# Mutating a helical minibinder against a DMP19 family protein

A histidine lies in the midst of the binding site on this target, a DMP19 family protein from Asticcacaulis. Its ring can both pack against hydrophobic side chains and form hydrogen bonds, and the surface around it is similarly mixed, with tryptophans and tyrosines alongside polar and charged residues.

Target sequence: MTGYWRLIEPYWENVSIYDGYDVFRKAFDTLPESSQHLFAAHWAQSEIYNGGFDQFFDNSTGVLALEAIERFKALGMPKIAALLKHSVDRLGETYPHDREERQEKLESLSEGFEDGLFFDLIDTEAGGLKIAADLYASKVLN

Starting binder, 65 residues: MKVSDEEFEKLYDEIIKNIDNSKELFPLQFEVVSLISETDDKEDREILTSFLNIIKQLMEEKHKQ

The two are predicted to dock like this:
Amino acid sequence: MTGYWRLIEPYWENVSIYDGYDVFRKAFDTLPESSQHLFAAHWAQSEIYNGGFDQFFDNSTGVLALEAIERFKALGMPKIAALLKHSVDRLGETYPHDREERQEKLESLSEGFEDGLFFDLIDTEAGGLKIAADLYASKVLN
Amino acid sequence: MKVSDEEFEKLYDEIIKNIDNSKELFPLQFEVVSLISETDDKEDREILTSFLNIIKQLMEEKHKQ
């Protein structure tokens, strides 16, 4: 396994996205900043590829949402960060970190999310996340 | 880029081999996500997305154990 995986691999078992925001927050804050960028961006890509913004917010992965916004910016992907922020803002003035509260907000929405724009940006902005992340990781590891 | 039938078979076999081993599931998740990002073919991306869904479900199930 190569590229930016090398900055995620030492930490992925230590950071649970499954046990609520407080558990996630505490563990995530212990990561090196470079690994924080890549962990959050990778999980957002993985979940949204699989089931769109609805799945990302509906599942435990939603604890990553605010971090993913900042981490895409740090990786040189401000357009997808702005799309993610727009999507987050639809869930209220304060983002619901609690999964059940988040699911209730989702049920109240009458329109879907811009999944298609995400699919385009995640593959093309800065050459796509894999290219941007691999380039970032190569600088960190050298 | 297209994914060969042999590559799909290897990925599926690796997922099944590690059905009870979450330590090996996250590297597979990473590999599948990377393949999706590199693949232009719509059918290949749909198959890879289904593999991704299986991996993600297994990872969550193993965490609860």
């Amino acid at each position: 396994m190569t590229g930016y995986w090398r900055l995620i691999e030492p930490y992925w078992e230590n950071v649970s996205i499954y046990d609520g925001y407080d558990v996630f927050r505490k563990a995530f804050d212990t990561l090196p900043e470079s690994s924080q960028h890549l962990f959050a961006a990778h999980w957002a890509q993985s979940e949204i590829y699989n089931g769109g913004f609805d799945q990302f917010f509906d599942n435990s992965t939603g604890v990553l949402a605010l971090e993913a916004i900042e981490r895409f910016k740090a990786l040189g992907m401000p357009k997808i960060a702005a799309l993610l922020k727009h999507s987050v803002d639809r869930l209220g003035e304060t983002y619901p970190h609690d999964r059940e509260e988040r699911q209730e907000k989702l049920e109240s929405l009458s329109e879907g999310f811009e999944d298609g724009l995400f699919f385009d940006l995640i593959d093309t902005e800065a050459g796509g996340l894999k290219i941007a992340a691999d380039l970032y990781a190569s600088k960190v590891l050298n | 880029m297209k994914v060969s039938d042999e590559e799909f078979e290897k990925l599926y076999d690796e997922i099944i081999k590690n059905i009870d081993n979450s330590k090996e599931l996250f590297p597979l998740q990473f590999e599948v996500v990377s393949l999706i990002s590199e693949t232009d073919d719509k059918e290949d991306r749909e198959i890879l997305t289904s593999f991704l869904n299986i991996i993600k479900q297994l990872m969550e199930e193993k965490h609860k154990q």

All structures here are computed, and every verdict of better or worse comes from a prediction about the interface, with no affinity measured.

The starting binder meets the target with its second and third helices. Helix 2 runs across target W5, W12, H42, S46 and Y49, while helix 3 reaches target D123, N50, E47, W43, Y18 and D19. Each step is made on, and compared with, the best design so far, which I call the template.

## Step 1: V33L

With V33L, in helix 2, the binder is predicted to bind far worse. The valine sits against target H42, Q45, S46 and Y49, whereas leucine keeps only Q45 and S46. Other contacts go too: binder S37 leaves target Y49, binder E38 leaves target K130, and binder K56 loses its salt bridge to target E47. A new hydrogen bond from binder R45 to target Y49 does not make up for them.

The likely reading is that the space fits a compact side chain, and the longer leucine shifts the binder on the surface. V33 stays.

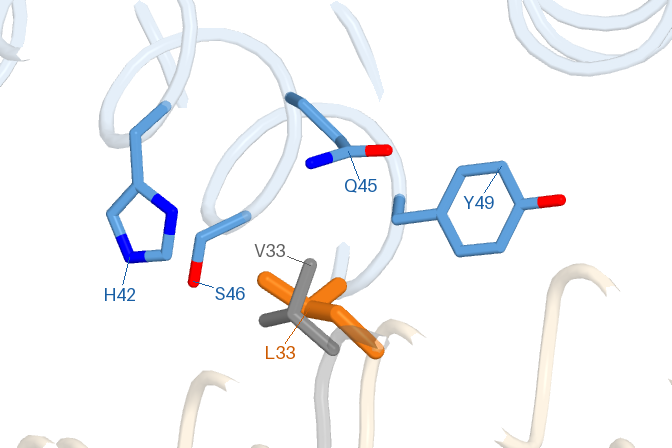
Binder V33L beside target H42, Q45, S46 and Y49, with the old side chain in gray, the new one in orange and target residues in blue. Each close-up shows one of several predicted models, with close polar atoms joined by dashes; the text goes by what most predictions agree on, which may be fewer bonds.

## Step 2: E31Q

E31Q leaves predicted affinity about the same. This helix 2 glutamate only grazes target M1, and glutamine makes no lasting contact, so the negative charge appears to matter little. The template keeps E31.

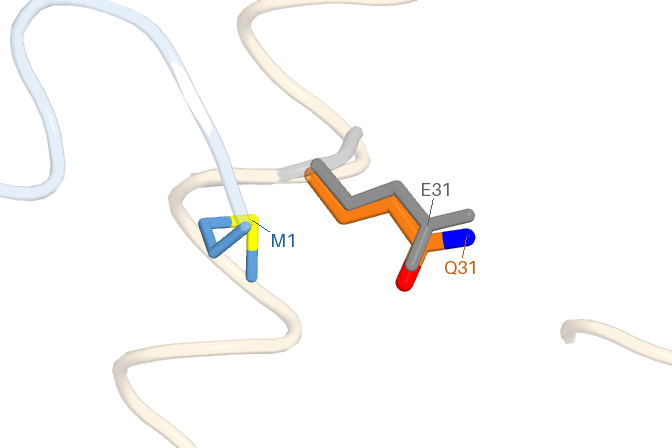
Binder E31Q, shown with target M1.

## Step 3: R45K

Predicted affinity falls with R45K, in helix 3. Both arginine and lysine form a salt bridge with target D123, so the contacts alone do not explain the drop. Arginine's longer reach and broad guanidinium group may engage the carboxylate with better geometry. R45 is retained.

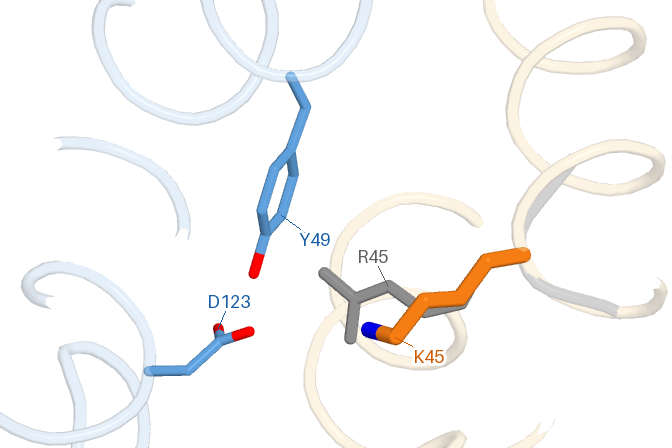
Binder R45K with target Y49 and D123.

## Step 4: D5K, Q29D, I36L and K56N

Together, D5K, Q29D, I36L and K56N give a design that is predicted to bind worse. Position 5, in helix 1, has no stable target contact either way. In helix 2, D29 keeps the glutamine's hydrogen bonds to target H42 and S46, and L36 rests on target Y49 as the isoleucine does. In helix 3, K56 lies against target E47 and N50 and forms a salt bridge with E47, all of which N56 replaces with hydrogen bonding to E47.

Elsewhere, binder K23 gains target W12, while binder F26, S37 and E38 lose target I8, Y49 and K130, respectively. The decline cannot be pinned on any single mutation, and none is kept.

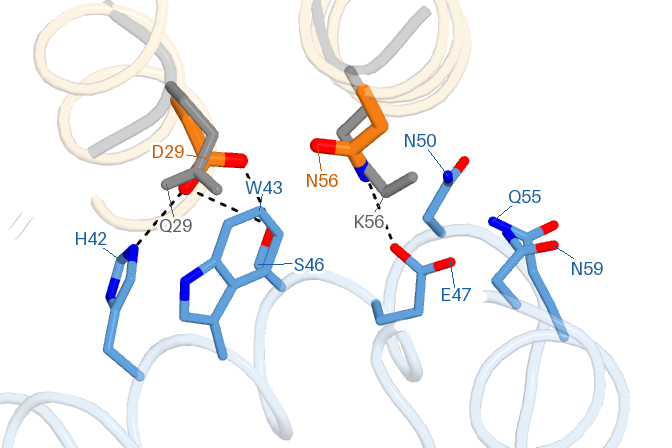
Binder K56N and Q29D among target residues including H42, S46, E47 and N50.

## Step 5: K56L

Predicted affinity rises with K56L. The helix 3 lysine's salt bridge to target E47 disappears, but leucine stays against target N50 and picks up target W43. Binder P27, L52 and N53 gain packing with target W12, S46 and N50, respectively, while binder S37 loses target Y49 and binder T49 loses target N50.

A plausible explanation is that covering a tryptophan with a hydrophobic side chain is worth more here than a charge pair that has to compete with water. K56L joins the template.

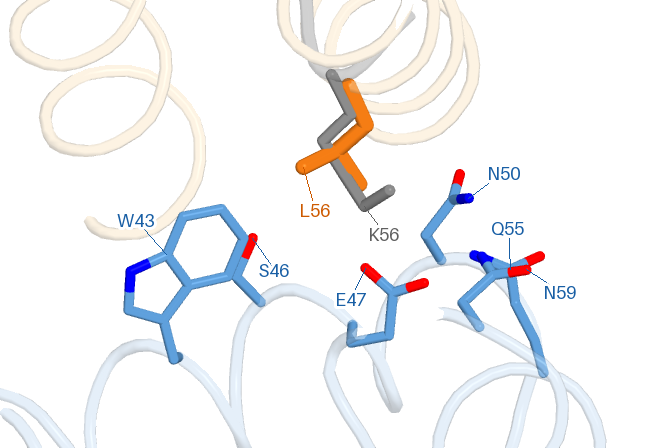
Binder K56L with nearby target residues, including W43, E47 and N50.

## Step 6: E24M, F26G, P27M and I54M

The combination of E24M, F26G, P27M and I54M is predicted to bind better. Positions 24 in helix 2 and 54 in helix 3 make no consistent target contact before or after. In helix 2, F26 nestles among target W5, I8, W12, H42 and W43, while glycine only brushes W5 and W12. Next door, M27 keeps the proline's contact with target W5 but not with W12.

Around them, binder S22 gains a backbone hydrogen bond to target W12, binder K23 meets target E9, and binder Q29 gains packing against target W12 while losing its hydrogen bond to target H42. Binder F30 leaves target M1, and a salt bridge between binder E38 and target K130 is lost.

These contacts do not readily explain a gain. Removing a bulky ring and a helical proline might let this end of helix 2 settle more comfortably, but no mutation is tested alone. All four enter the template.

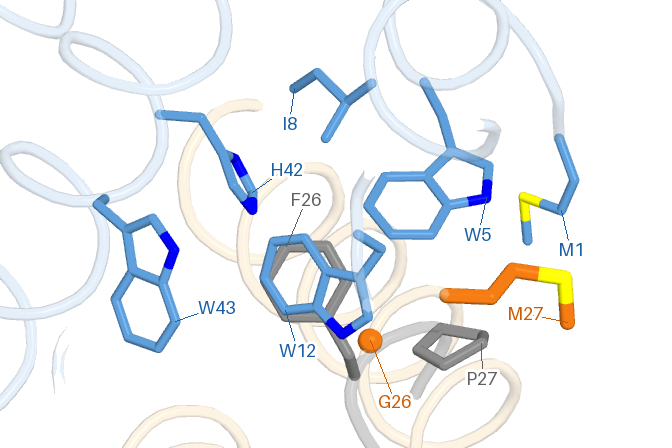
Binder F26G and P27M with target M1, W5, I8, W12, H42 and W43.

## Step 7: K42P

K42P makes no appreciable difference to predicted affinity. Neither residue at this helix 3 position engages the target. Proline often disrupts helices, and may be tolerated here because it falls near the start of one. The mutation is not carried forward.

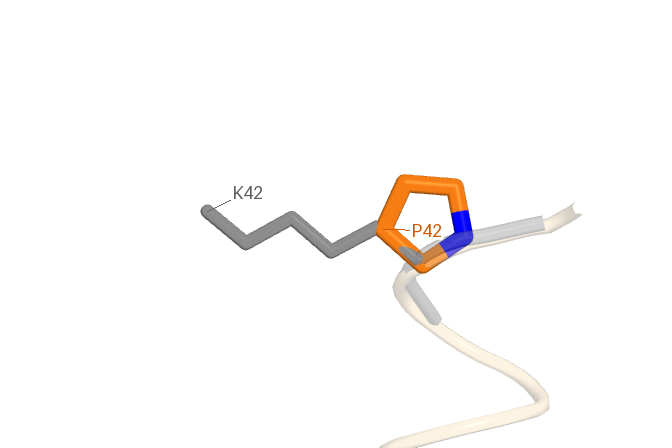
Binder K42P, with no target residue close enough to be drawn.

## Step 8: S22L

With S22L, in helix 2, the binder is predicted to bind about as well as the template. Serine and leucine both show the backbone hydrogen bond to target W12, which suggests that it does not depend on this side chain. S22 remains.

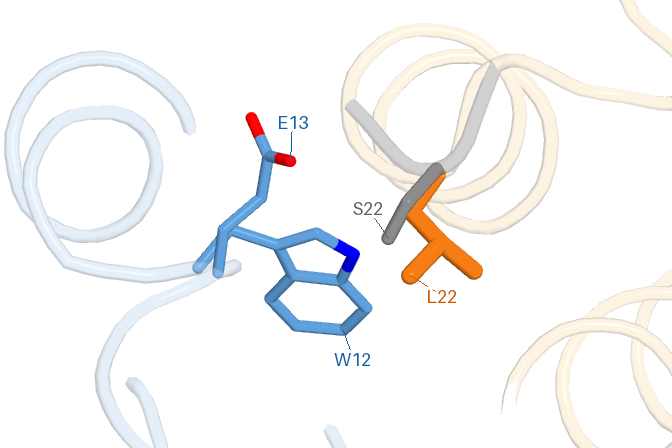
Binder S22L beside target W12 and E13.

## Step 9: F30N

Predicted affinity is far lower with F30N. The helix 2 phenylalanine lies against target T2, Y4, W5 and H42. Asparagine still touches W5 and H42, and it forms hydrogen bonds with T2 and Y4.

The partners are therefore the same, but the chemistry differs. A small amide probably covers this largely aromatic patch poorly, and its hydrogen bonds may not repay the cost of taking it out of water. The template keeps F30.

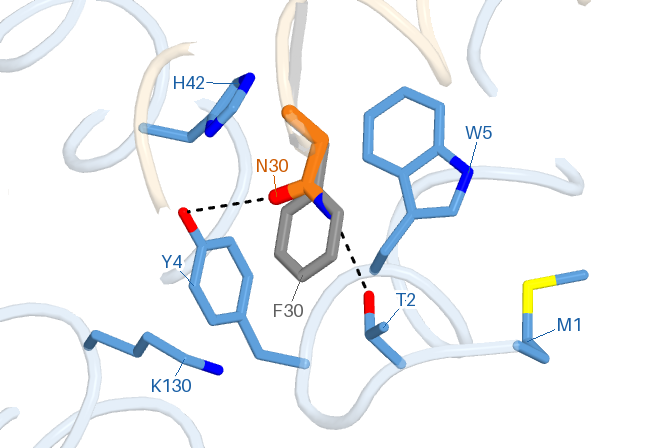
Binder F30N among target residues including T2, Y4, W5 and H42.

## Step 10: F30L

F30L leaves predicted affinity essentially unchanged. Leucine gives up target T2 but holds on to Y4, W5 and H42. Binder Q29 shifts its packing from target W12 to H42, and binder M59 gains target W43.

Set beside the asparagine result, this suggests that position 30 needs hydrophobic bulk, though not necessarily a ring. With no gain from the swap, F30 stays.

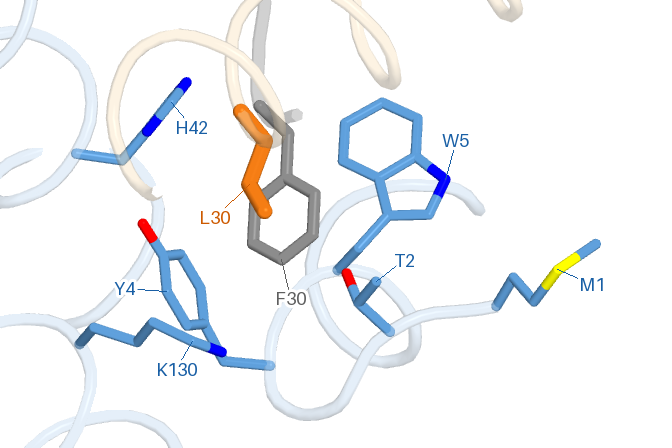
Binder F30L with nearby target residues, including Y4, W5 and H42.

## Step 11: M27I

Predicted affinity holds roughly level with M27I. Both side chains at this helix 2 position rest on target W5, and isoleucine also reaches target M1. That extra contact at the target's chain end brings no evident benefit, and the template keeps M27.

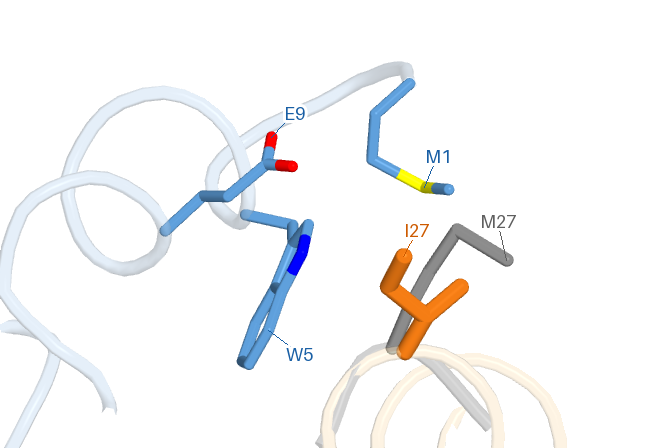
Binder M27I with target M1, W5 and E9.

## Step 12: Q29N

Predicted affinity is higher with Q29N. In the template, this helix 2 glutamine leans on target W12, W43 and S46 and hydrogen bonds only to S46. Asparagine, shorter by a methylene, gives up that packing and hydrogen bonds to both target H42 and S46.

Binder L52 also moves from target S46 to Y49, and binder M59 gains target W43. Binder S22 loses its backbone bond to target W12, and binder K23 leaves target E9.

The shorter amide seems to suit the histidine and serine better in this template. That may depend on its surroundings, since glutamine bonds to both in the starting design. Q29N is carried forward.

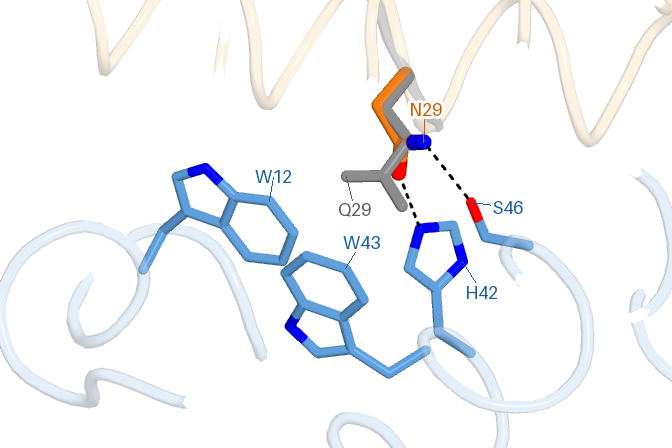
Binder Q29N with target W12, H42, W43 and S46.

## Step 13: K17A

The K17A variant is predicted to bind much like the template. Position 17 is in helix 1, and neither lysine nor alanine has a persistent target contact there. K17 is left in place.

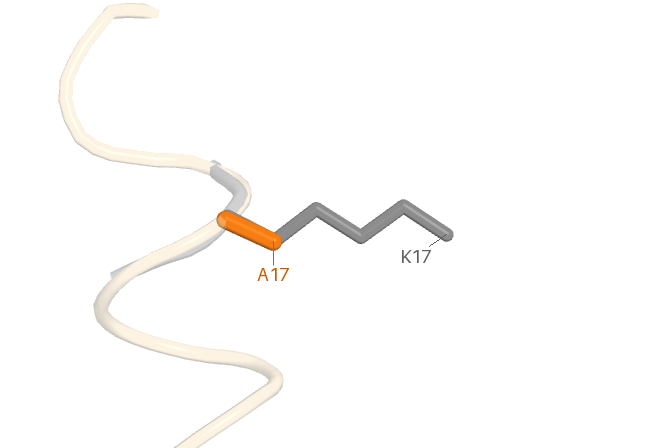
Binder K17A, too far from the target for any of its residues to be drawn.

## Step 14: S22L, L52T, M59D and E60Y

Predicted affinity falls steeply when S22L, L52T, M59D and E60Y are combined. In the template, S22 in helix 2 just skims target W12 and E13. Along helix 3, L52 sits against target Y49 and N50, M59 against target W12 and W43, and E60 against target Y18. The mutant cannot be placed reliably on the target, so its contacts are unknown.

S22L alone is neutral on an earlier template, which points toward the helix 3 mutations. A charged aspartate beside tryptophans and a small polar threonine in place of leucine are both reasonable suspects, but their effects cannot be separated from each other or from E60Y. The set is dropped.

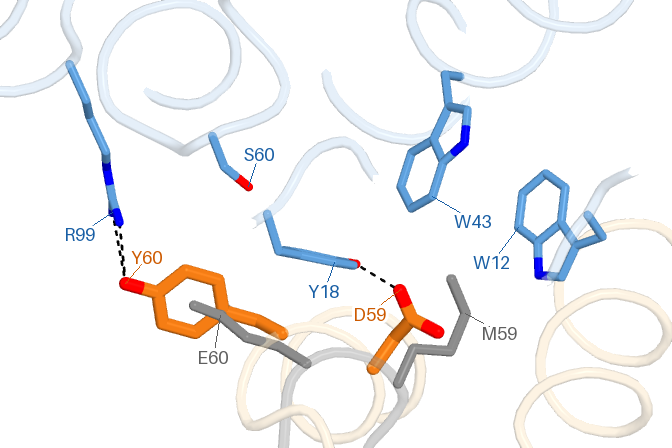
Binder M59D and E60Y with target residues including W12, Y18 and W43.

## Step 15: L52M

The L52M variant is predicted to bind far worse. Methionine keeps the helix 3 leucine's contacts with target Y49 and N50 and adds target S46, while binder K23 regains target E9.

Nothing in these contacts accounts for so large a loss. Leucine's branched shape may fit more snugly, or the flexible methionine may cost more to hold still. L52 stays.

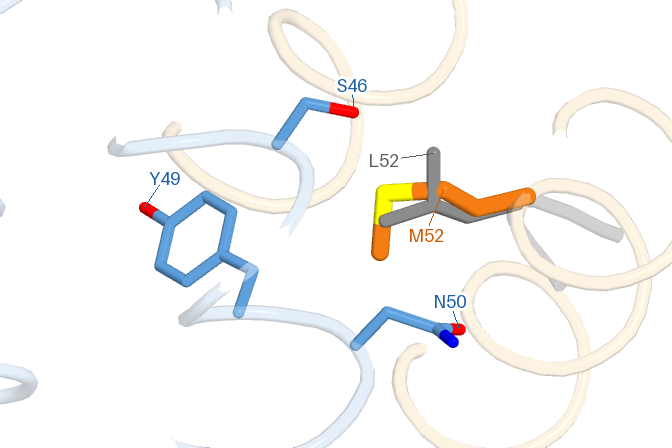
Binder L52M beside target S46, Y49 and N50.

## Step 16: D44A

D44A has little effect on predicted affinity. Although it sits next to binder R45 in helix 3, position 44 has no regular target partner as either aspartate or alanine. The template is unchanged.

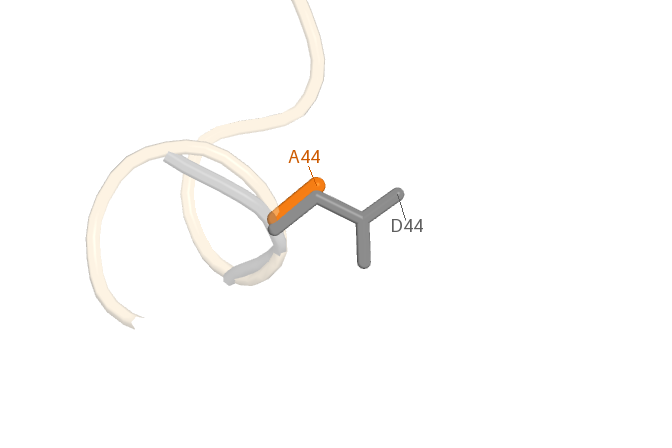
Binder D44A, with no target residue near enough to show.

## Step 17: T49V

With T49V, predicted affinity stays about where it is. Threonine and valine are similar in shape, and from this helix 3 position both make only glancing contact with target Y49 and N50. Exchanging a hydroxyl for a methyl apparently matters little there, and T49 is kept.

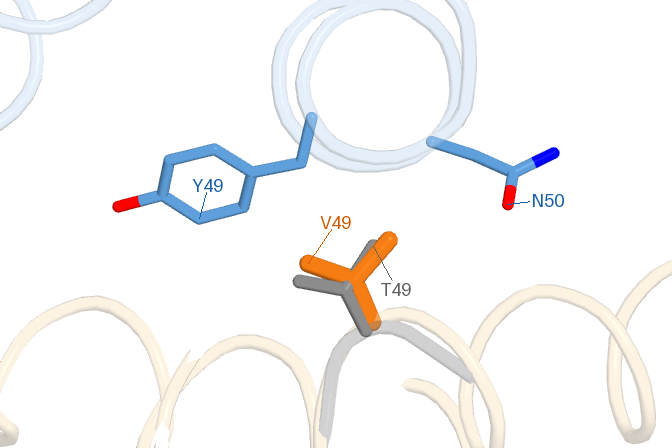
Binder T49V with target Y49 and N50.

## The resulting design

The best design overall is the template from step 12, which carries E24M, F26G, P27M, Q29N, I54M and K56L. It is predicted to bind far better than the starting binder, and its interface is modelled with confidence.

Final sequence: MKVSDEEFEKLYDEIIKNIDNSKMLGMLNFEVVSLISETDDKEDREILTSFLNMILQLMEEKHKQ

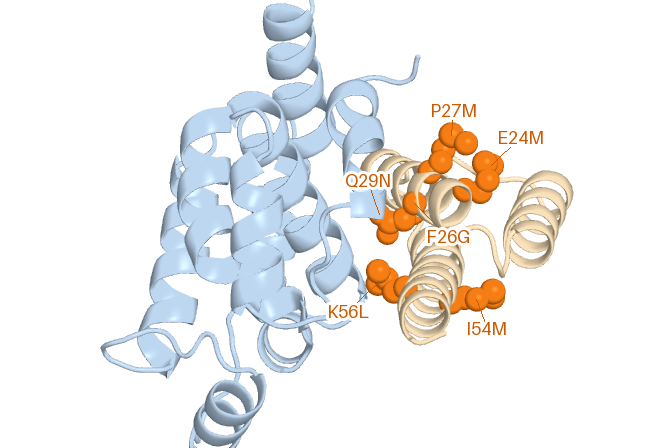
The whole final complex, with the target in pale blue, the binder in pale orange and the side chains that differ from the start as orange spheres.

## What this target wants from a binder

On helix 2, the predictions favor a close fit around target H42. That means a short amide at binder position 29 to hydrogen bond with target H42 and S46, phenylalanine or leucine at 30 to cover target Y4 and W5, and a compact valine at 33. Glycine at 26 and methionine at 27 are supported only as part of a group of mutations.

On helix 3, they favor arginine over lysine at 45, facing target D123, along with leucine at 52 against target Y49 and N50, and leucine at 56 against target W43 and N50. Binder N53 bonds to target N50, binder M59 covers target W12 and W43, and binder E60 and H63 meet the target loop bearing Y18 and D19, although none of these is varied alone.

The predictions argue against leucine at binder position 33, a small polar residue at 30, methionine at 52, and the set containing L52T, M59D and E60Y. Single mutations at positions with little or no target contact leave predicted affinity about level. In the middle of the interface, side-chain shape and chemistry look like better guides than how many target residues a side chain touches.